Biochemist: The target is a CENP-V/GFA domain-containing protein from Betaproteobacteria.

Target sequence: MPESGTARCHCGGVEMVAEFPSRFVAHCYCASCRRTHAAGVVTWIGFRREQVRITKGADLIRDYESSRGTHRKFCGQCGTRLAFESSHGKWAEEVHMPLAIFTTPVDRPPGGNAFPEERPDWAPFNAHERD

Starting minibinder: GRRFAGMSPYELLEALMRDGKLFGQRESVMEMFYPEEYEEFLENGMTERVIEAFRDALEFMLMHADSEEEAEEIEELLEELDELEEEER

The two are predicted to dock like this:
């Protein structure tokens, strides 16, 4: 098992390292995640804040406050979504990162689905499920 | 506030679980992050651990809110939970 994973944005200007074990990996179908990522699902991997370091390009990172106290970080150069952070309660101790930006293996498979009832008809949910 | 004067934190959280409008959202968050506390709720009702877990679930739902109206509704519930806990001290 690797001790850490590496993530980067599409242009390579931002790099991040996250120490394992992760807290969770989950698919999210909520409308806010789908809209901010322009996707039918966003798969998140969660860490405590101290597990995550920006190793390149911190000055490129931009912040969008999508609702009060909720922050979605992205690369200002290429637009890649990098992190999802909250100031609310215990979630303030965590950083959630899109699994898709990891370039090395991670420590766990997806373990659940958040807000599956918000999944639109066209979004995948078990790729081979017929109904 | 006064609206919740006759409700314990247990009664408030049970009402949220039984409401139905956001039931699936709350259930999915509890099952994903607090499966033991959700089992405890089903078996033993609103213990302190269960109440804390539901608070965390509401905060996770707030983090994912899609509109200011939805966020305000969740924030009002969180504030009412805080008021009820203060009254029980």
């Amino acid at each position: 098992m690797p001790e850490s994973g590496t993530a980067r944005c599409h242009c390579g200007g931002v790099e991040m390292v996250a120490e394992f074990p992760s807290r969770f990996v989950a698919h999210c179908y909520c409308a806010s995640c789908r809209r901010t990522h322009a996707a039918g699902v966003v798969t998140w991997i969660g860490f405590r804040r101290e597990q995550v370091r920006i190793t390149k390009g911190a000055d490129l990172i931009r912040d969008y406050e999508s609702s009060r106290g909720t922050h979605r970080k992205f690369c200002g150069q290429c637009g890649t979504r990098l992190a999802f952070e909250s100031s609310h309660g215990k979630w303030a101790e965590e950083v959630h990162m899109p699994l898709a930006i990891f370039t090395t293996p991670v420590d766990r498979p997806p373990g659940g689905n958040a807000f599956p009832e918000e999944r639109p008809d066209w979004a995948p949910f078990n790729a081979h499920e017929r109904d | 506030g006064r609206r919740f004067a006759g409700m314990s934190p247990y009664e408030l959280l049970e009402a949220l679980m039984r409401d139905g409008k956001l039931f699936g959202q709350r259930e999915s968050v509890m099952e994903m992050f607090y499966p033991e506390e959700y089992e405890e709720f089903l078996e033993n009702g609103m213990t302190e651990r269960v109440i804390e877990a539901f608070r965390d679930a509401l905060e996770f739902m707030l983090m994912h809110a899609d509109s200011e109206e939805e966020a305000e509704e969740i924030e009002e519930l969180l504030e009412e939970l805080d008021e009820l806990e203060e009254e029980e001290r």

Structural biologist: All structures and effects on binding discussed here come from computed models of the complex, and none is measured.

Biochemist: The first candidate carries E59->N in the binder. How does it fare?

Structural biologist: It is predicted to be beneficial. Position 59, in the binder's fourth helix, rests against target H88 as either glutamate or asparagine. A shorter, uncharged side chain may suit that loop better, though the unchanged contact does not explain the gain. This candidate becomes the template, the design on which further replacements are made.

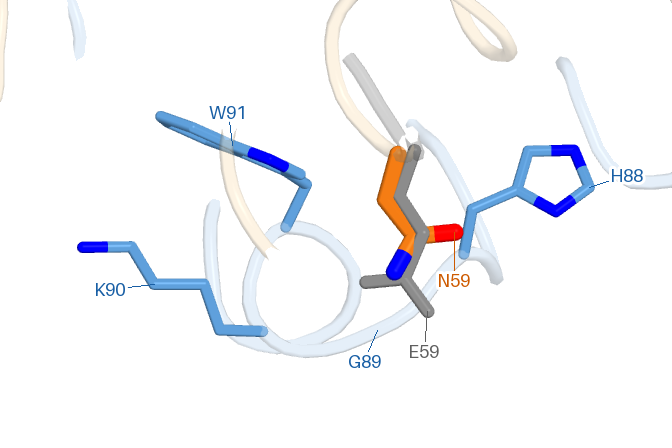
E59->N beside target H88, G89, K90 and W91, with the old side chain in gray, the new one in orange and target residues in blue. These views use one predicted model apiece and draw its polar contacts as dashes; some don't hold up in repeat predictions, and the text doesn't count them.

Biochemist: What about M63->Y, in the same helix?

Structural biologist: That is predicted to be strongly deleterious. Binder M63 lies against the target's strand residues F84, S86 and H96, and with tyrosine no reliable complex emerges. Methionine can bend to fit a surface, whereas a broad, rigid ring probably cannot settle here. The template keeps M63.

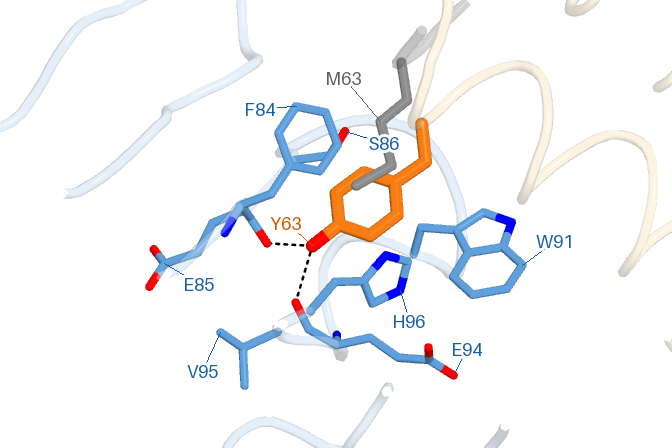
M63->Y with target F84, S86, W91 and H96.

Biochemist: And D56->M?

Structural biologist: The prediction is again strongly deleterious. Binder D56, also in the fourth helix, sits against target K90, and its backbone hydrogen-bonds to target W91. The methionine variant has no dependable placement on the target. A nonpolar side chain may be a poorer neighbor for the lysine, but that is an inference. D56 stays.

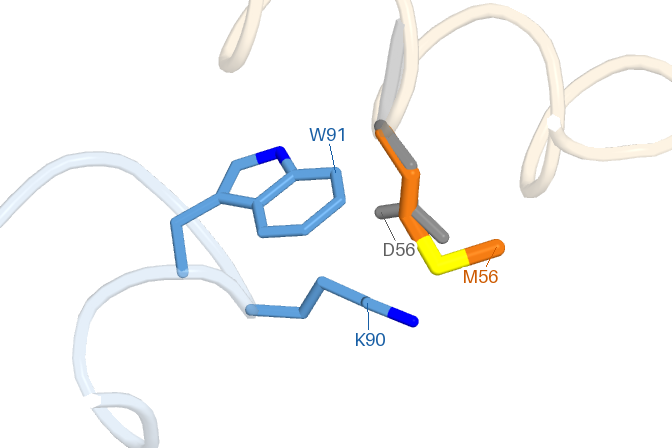
D56->M, laid onto the template's pose, near target K90 and W91.

Biochemist: What happens with E27->N/F33->T/D56->Q?

Structural biologist: Together they are predicted to be highly deleterious, and the binding arrangement becomes uncertain. In the template's second helix, E27 only grazes target N113 and P116, while F33 meets the target's aromatic F24 and W91. Threonine would remove much of that hydrophobic surface, and glutamine alters the residue beside target K90. Any of the three could contribute, and none is kept.

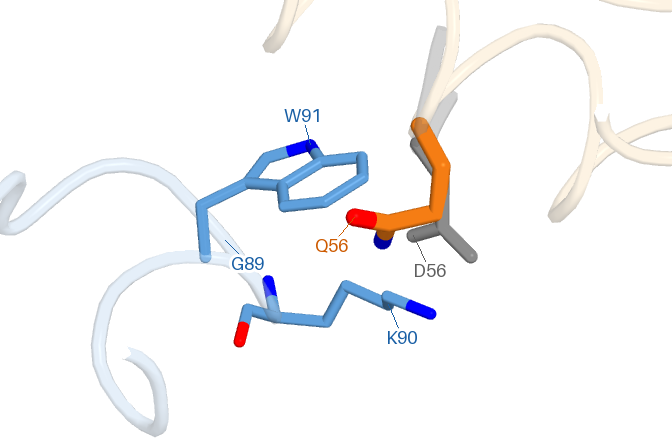
D56->Q, laid onto the template's pose, with target G89, K90 and W91.

Biochemist: How does M32->L compare with the template?

Structural biologist: This replacement is predicted to be beneficial. From the second helix, binder M32 reaches target A26 and the loop residues G112, N113 and A114. Leucine gives up N113 but keeps the others, and binder Q25 gains a hydrogen bond to target E118. A compact, branched hydrophobic side chain plausibly fits well against these small residues. The template now carries L32 along with N59.

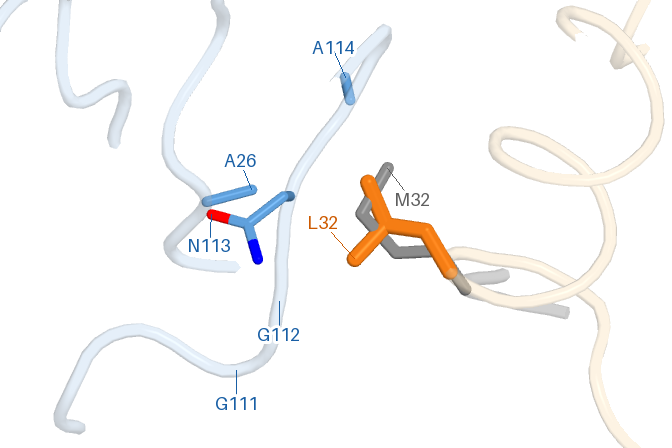
M32->L with target A26, G112, N113 and A114.

Biochemist: What does D56->N do on that template?

Structural biologist: On its own, it is predicted to be strongly deleterious. The complex is too uncertain to show what becomes of the contacts with target K90 and W91. Asparagine has nearly the shape of aspartate without the charge, so weaker attraction to the lysine might matter in this particular sequence. The template is unchanged.

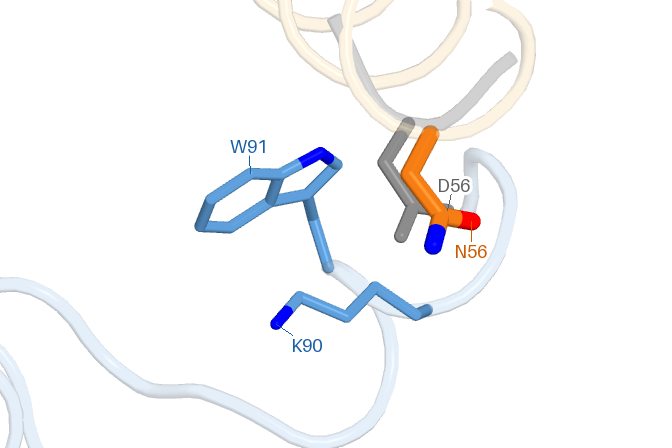
D56->N, laid onto the template's pose, beside target K90 and W91.

Biochemist: And L32->A?

Structural biologist: A large deleterious effect is predicted. Where binder L32 fits against target A26, G112 and A114, alanine merely brushes G111 and G112. Both methionine and leucine reach A26 and A114, so the position seems to need enough hydrophobic bulk to span the gap. Leucine stays.

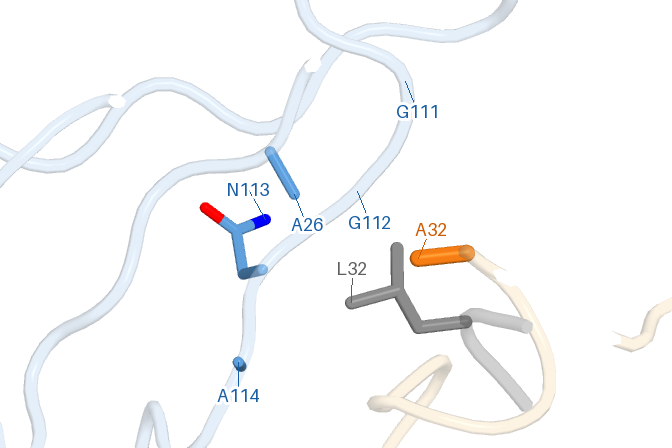
L32->A with target A26, G111, G112 and A114.

Biochemist: What is the verdict on D56->E?

Structural biologist: It is predicted to be neutral. Glutamate preserves the negative charge, the contact with target K90 and the backbone hydrogen bond to W91, and it adds a hydrogen bond to the backbone of K90. Elsewhere, binder Q25 loses its contact with target F115 and its hydrogen bond to E118. The gain and the losses may cancel, and the template retains aspartate.

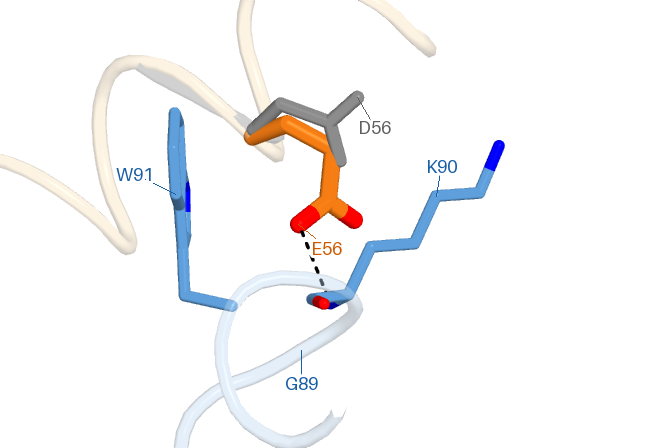
D56->E beside target G89, K90 and W91.

Biochemist: Suppose M63->Y is made now, with L32 present?

Structural biologist: As before, it is predicted to be strongly deleterious. The fit of binder M63 against target F84, S86 and H96 gives way to a complex that cannot be modelled with confidence. The same result in both backgrounds supports the idea that tyrosine is the wrong shape for this site, so M63 remains.

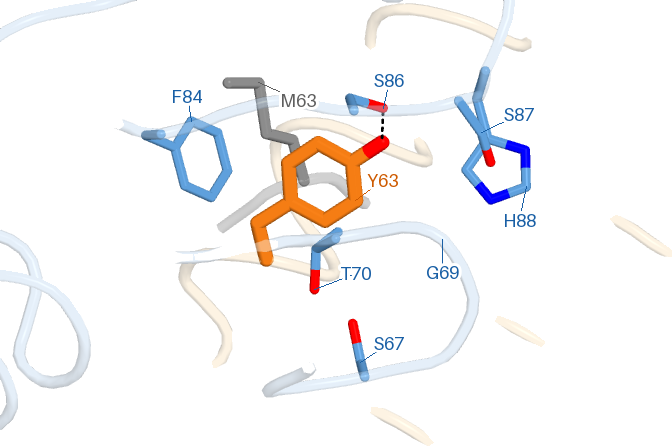
M63->Y with target T70, F84, S86 and H88.

Biochemist: How about F33->P/H64->L/E68->D?

Structural biologist: That combination is predicted to be severely deleterious, leaving no trustworthy docking arrangement. Proline removes the ring that meets target F24 and W91 and may distort the second helix. Leucine replaces a histidine lying against target C30, F84 and F115. In the fifth helix, aspartate shortens the side chain that forms a salt bridge with target R68. Their effects cannot be separated, and the candidate is dropped.

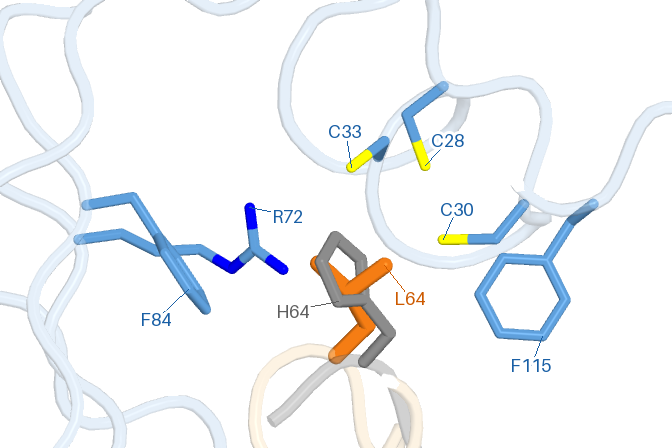
H64->L among target C28, C30, C33, F84 and F115.

Biochemist: And H64->F alone?

Structural biologist: It too is predicted to be strongly deleterious. At this position in the fourth helix, phenylalanine keeps the histidine's contacts with target C30, F84 and F115 and also reaches C28 and C33. Touching more of the target therefore does not guarantee a better design. The contacts do not explain the decline, although the site may prefer histidine's smaller, polar ring. H64 stays.

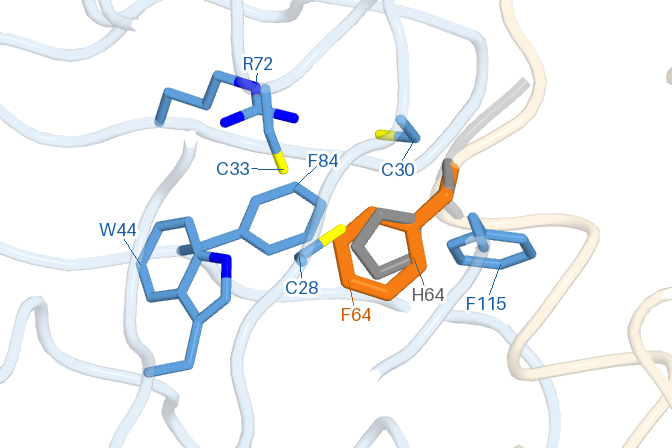
H64->F with target C28, C30, C33, F84 and F115.

Biochemist: What if it comes as part of H64->F/D66->L/E68->H?

Structural biologist: The trio is predicted to be very deleterious, and the binder's position is unresolved. Besides changing H64, it puts leucine in place of the loop residue D66, which touches target A31, and removes the acidic partner of target R68. Since H64->F is poorly tolerated alone, this says little about the other two replacements. The template stands.

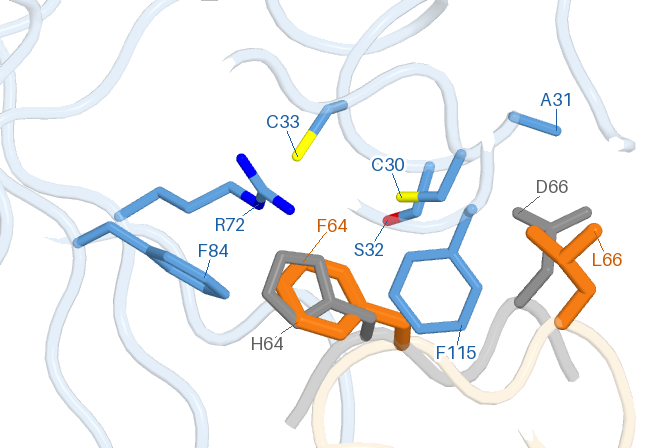
H64->F and D66->L near target C30, A31, S32, F84 and F115.

Biochemist: What comes of S28->Y/A65->S/E68->D?

Structural biologist: A strongly deleterious outcome is predicted, with no well-defined complex. Binder S28, in the second helix, sits against target P116, where tyrosine may be too bulky. The binder's loop residue A65 only skims target S32 and S67, and shortening binder E68 could strain its salt bridge with target R68. No single cause is isolated, and none of these carries forward.

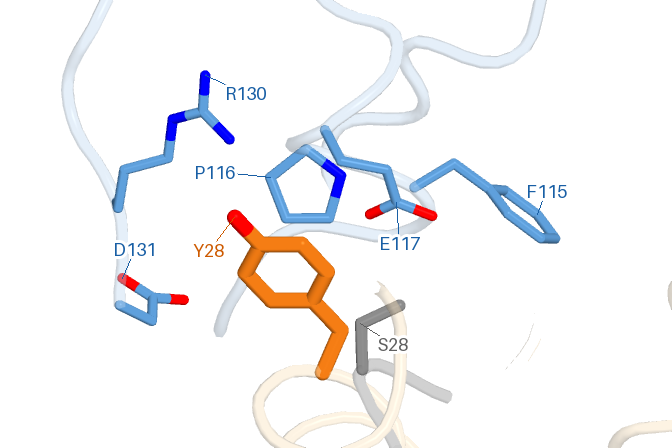
S28->Y, laid onto the template's pose, near target F115, P116 and E117.

Biochemist: And S28->E/D56->M/F60->P?

Structural biologist: This set is also predicted to be strongly deleterious, and it yields no credible binding geometry. Binder F60 normally contacts target W91, A114 and F115; proline would strip away that ring and probably disrupt the fourth helix. Glutamate brings charge and length next to target P116, while D56->M has already fared badly in an earlier template. The blame cannot be apportioned, and the template is unchanged.

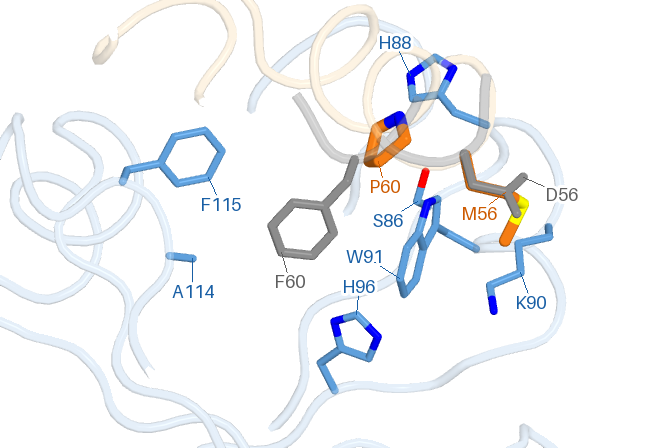
F60->P and D56->M, laid onto the template's pose, with target K90, W91, A114 and F115.

Biochemist: How does R26->F/D56->N/A71->I turn out?

Structural biologist: It is predicted to be beneficial. Binder N56 keeps the contact with target K90 and the backbone hydrogen bond to W91. Position 26, in the second helix, has no consistent contact with the target before or after. In the fifth helix, I71 lightly touches target S67 and R68, which alanine does not steadily reach. Binder S28 gains a hydrogen bond to the backbone of target F115, while binder Y34 loses one to K90.

Because D56->N alone is deleterious on the same template, its companions evidently change the picture, and a negative charge at 56 is not essential. The contacts do not reveal how this works or which replacement earns the credit. All three enter the template.

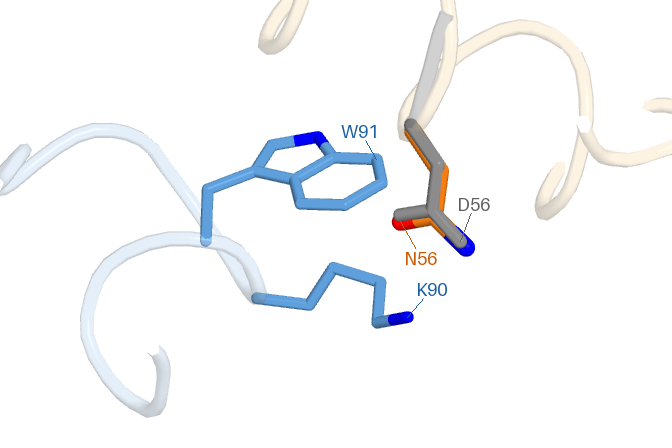
D56->N beside target K90 and W91.

Biochemist: What about H64->I on this template?

Structural biologist: It is predicted to be markedly deleterious. Isoleucine keeps target C30 and F115 but loses F84. Binder S28 shifts from target P116 to F115, and binder M63 picks up W91, but binder M61 loses F115 and binder Q25 loses its backbone hydrogen bond to E117. Considering phenylalanine's result too, hydrophobicity alone seems a poor substitute for histidine's shape and polarity. H64 is retained.

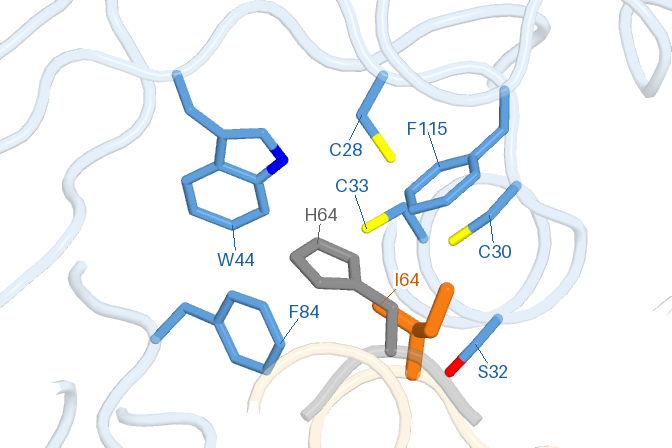
H64->I with target C30, F84 and F115.

Biochemist: Which design is best overall?

Structural biologist: The one carrying R26->F/M32->L/D56->N/E59->N/A71->I. It is predicted to be far better than the starting design, with a confidently modelled interface.

Final sequence: GRRFAGMSPYELLEALMRDGKLFGQFESVMELFYPEEYEEFLENGMTERVIEAFRNALNFMLMHADSEEEIEEIEELLEELDELEEEER

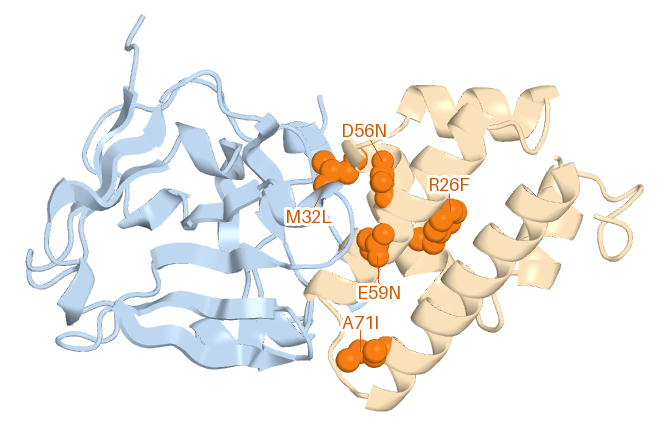
The whole final complex, with the target in pale blue, the binder in pale orange and side chains that differ from the start as orange spheres.

Biochemist: So what does this target want from a binder?

Structural biologist: The predictions favor an interface carried by the binder's second and fourth helices. Binder V29, F60 and M61 gather around target F115, while the rings of binder F33 and F60 meet target W91. Position 32 does best with leucine against target A26, G112 and A114. Position 63 favors flexible methionine over tyrosine against target F84, S86 and H96, and position 64 favors histidine beside target C30, F84 and F115.

Around these, the models favor asparagine at 59 next to target H88. Position 56, beside target K90, accepts aspartate or glutamate, and asparagine when F26 and I71 accompany it. The best design also has hydrogen bonds from binder Q25 and S28 to the target's F115 to E118 stretch, and salt bridges from binder E68 and E75 to target R68, though their individual worth is untested.

The predictions argue against alanine at 32, methionine at 56, tyrosine at 63, and phenylalanine or isoleucine at 64. Prolines in the interface helices also look risky, although they appear only alongside other replacements.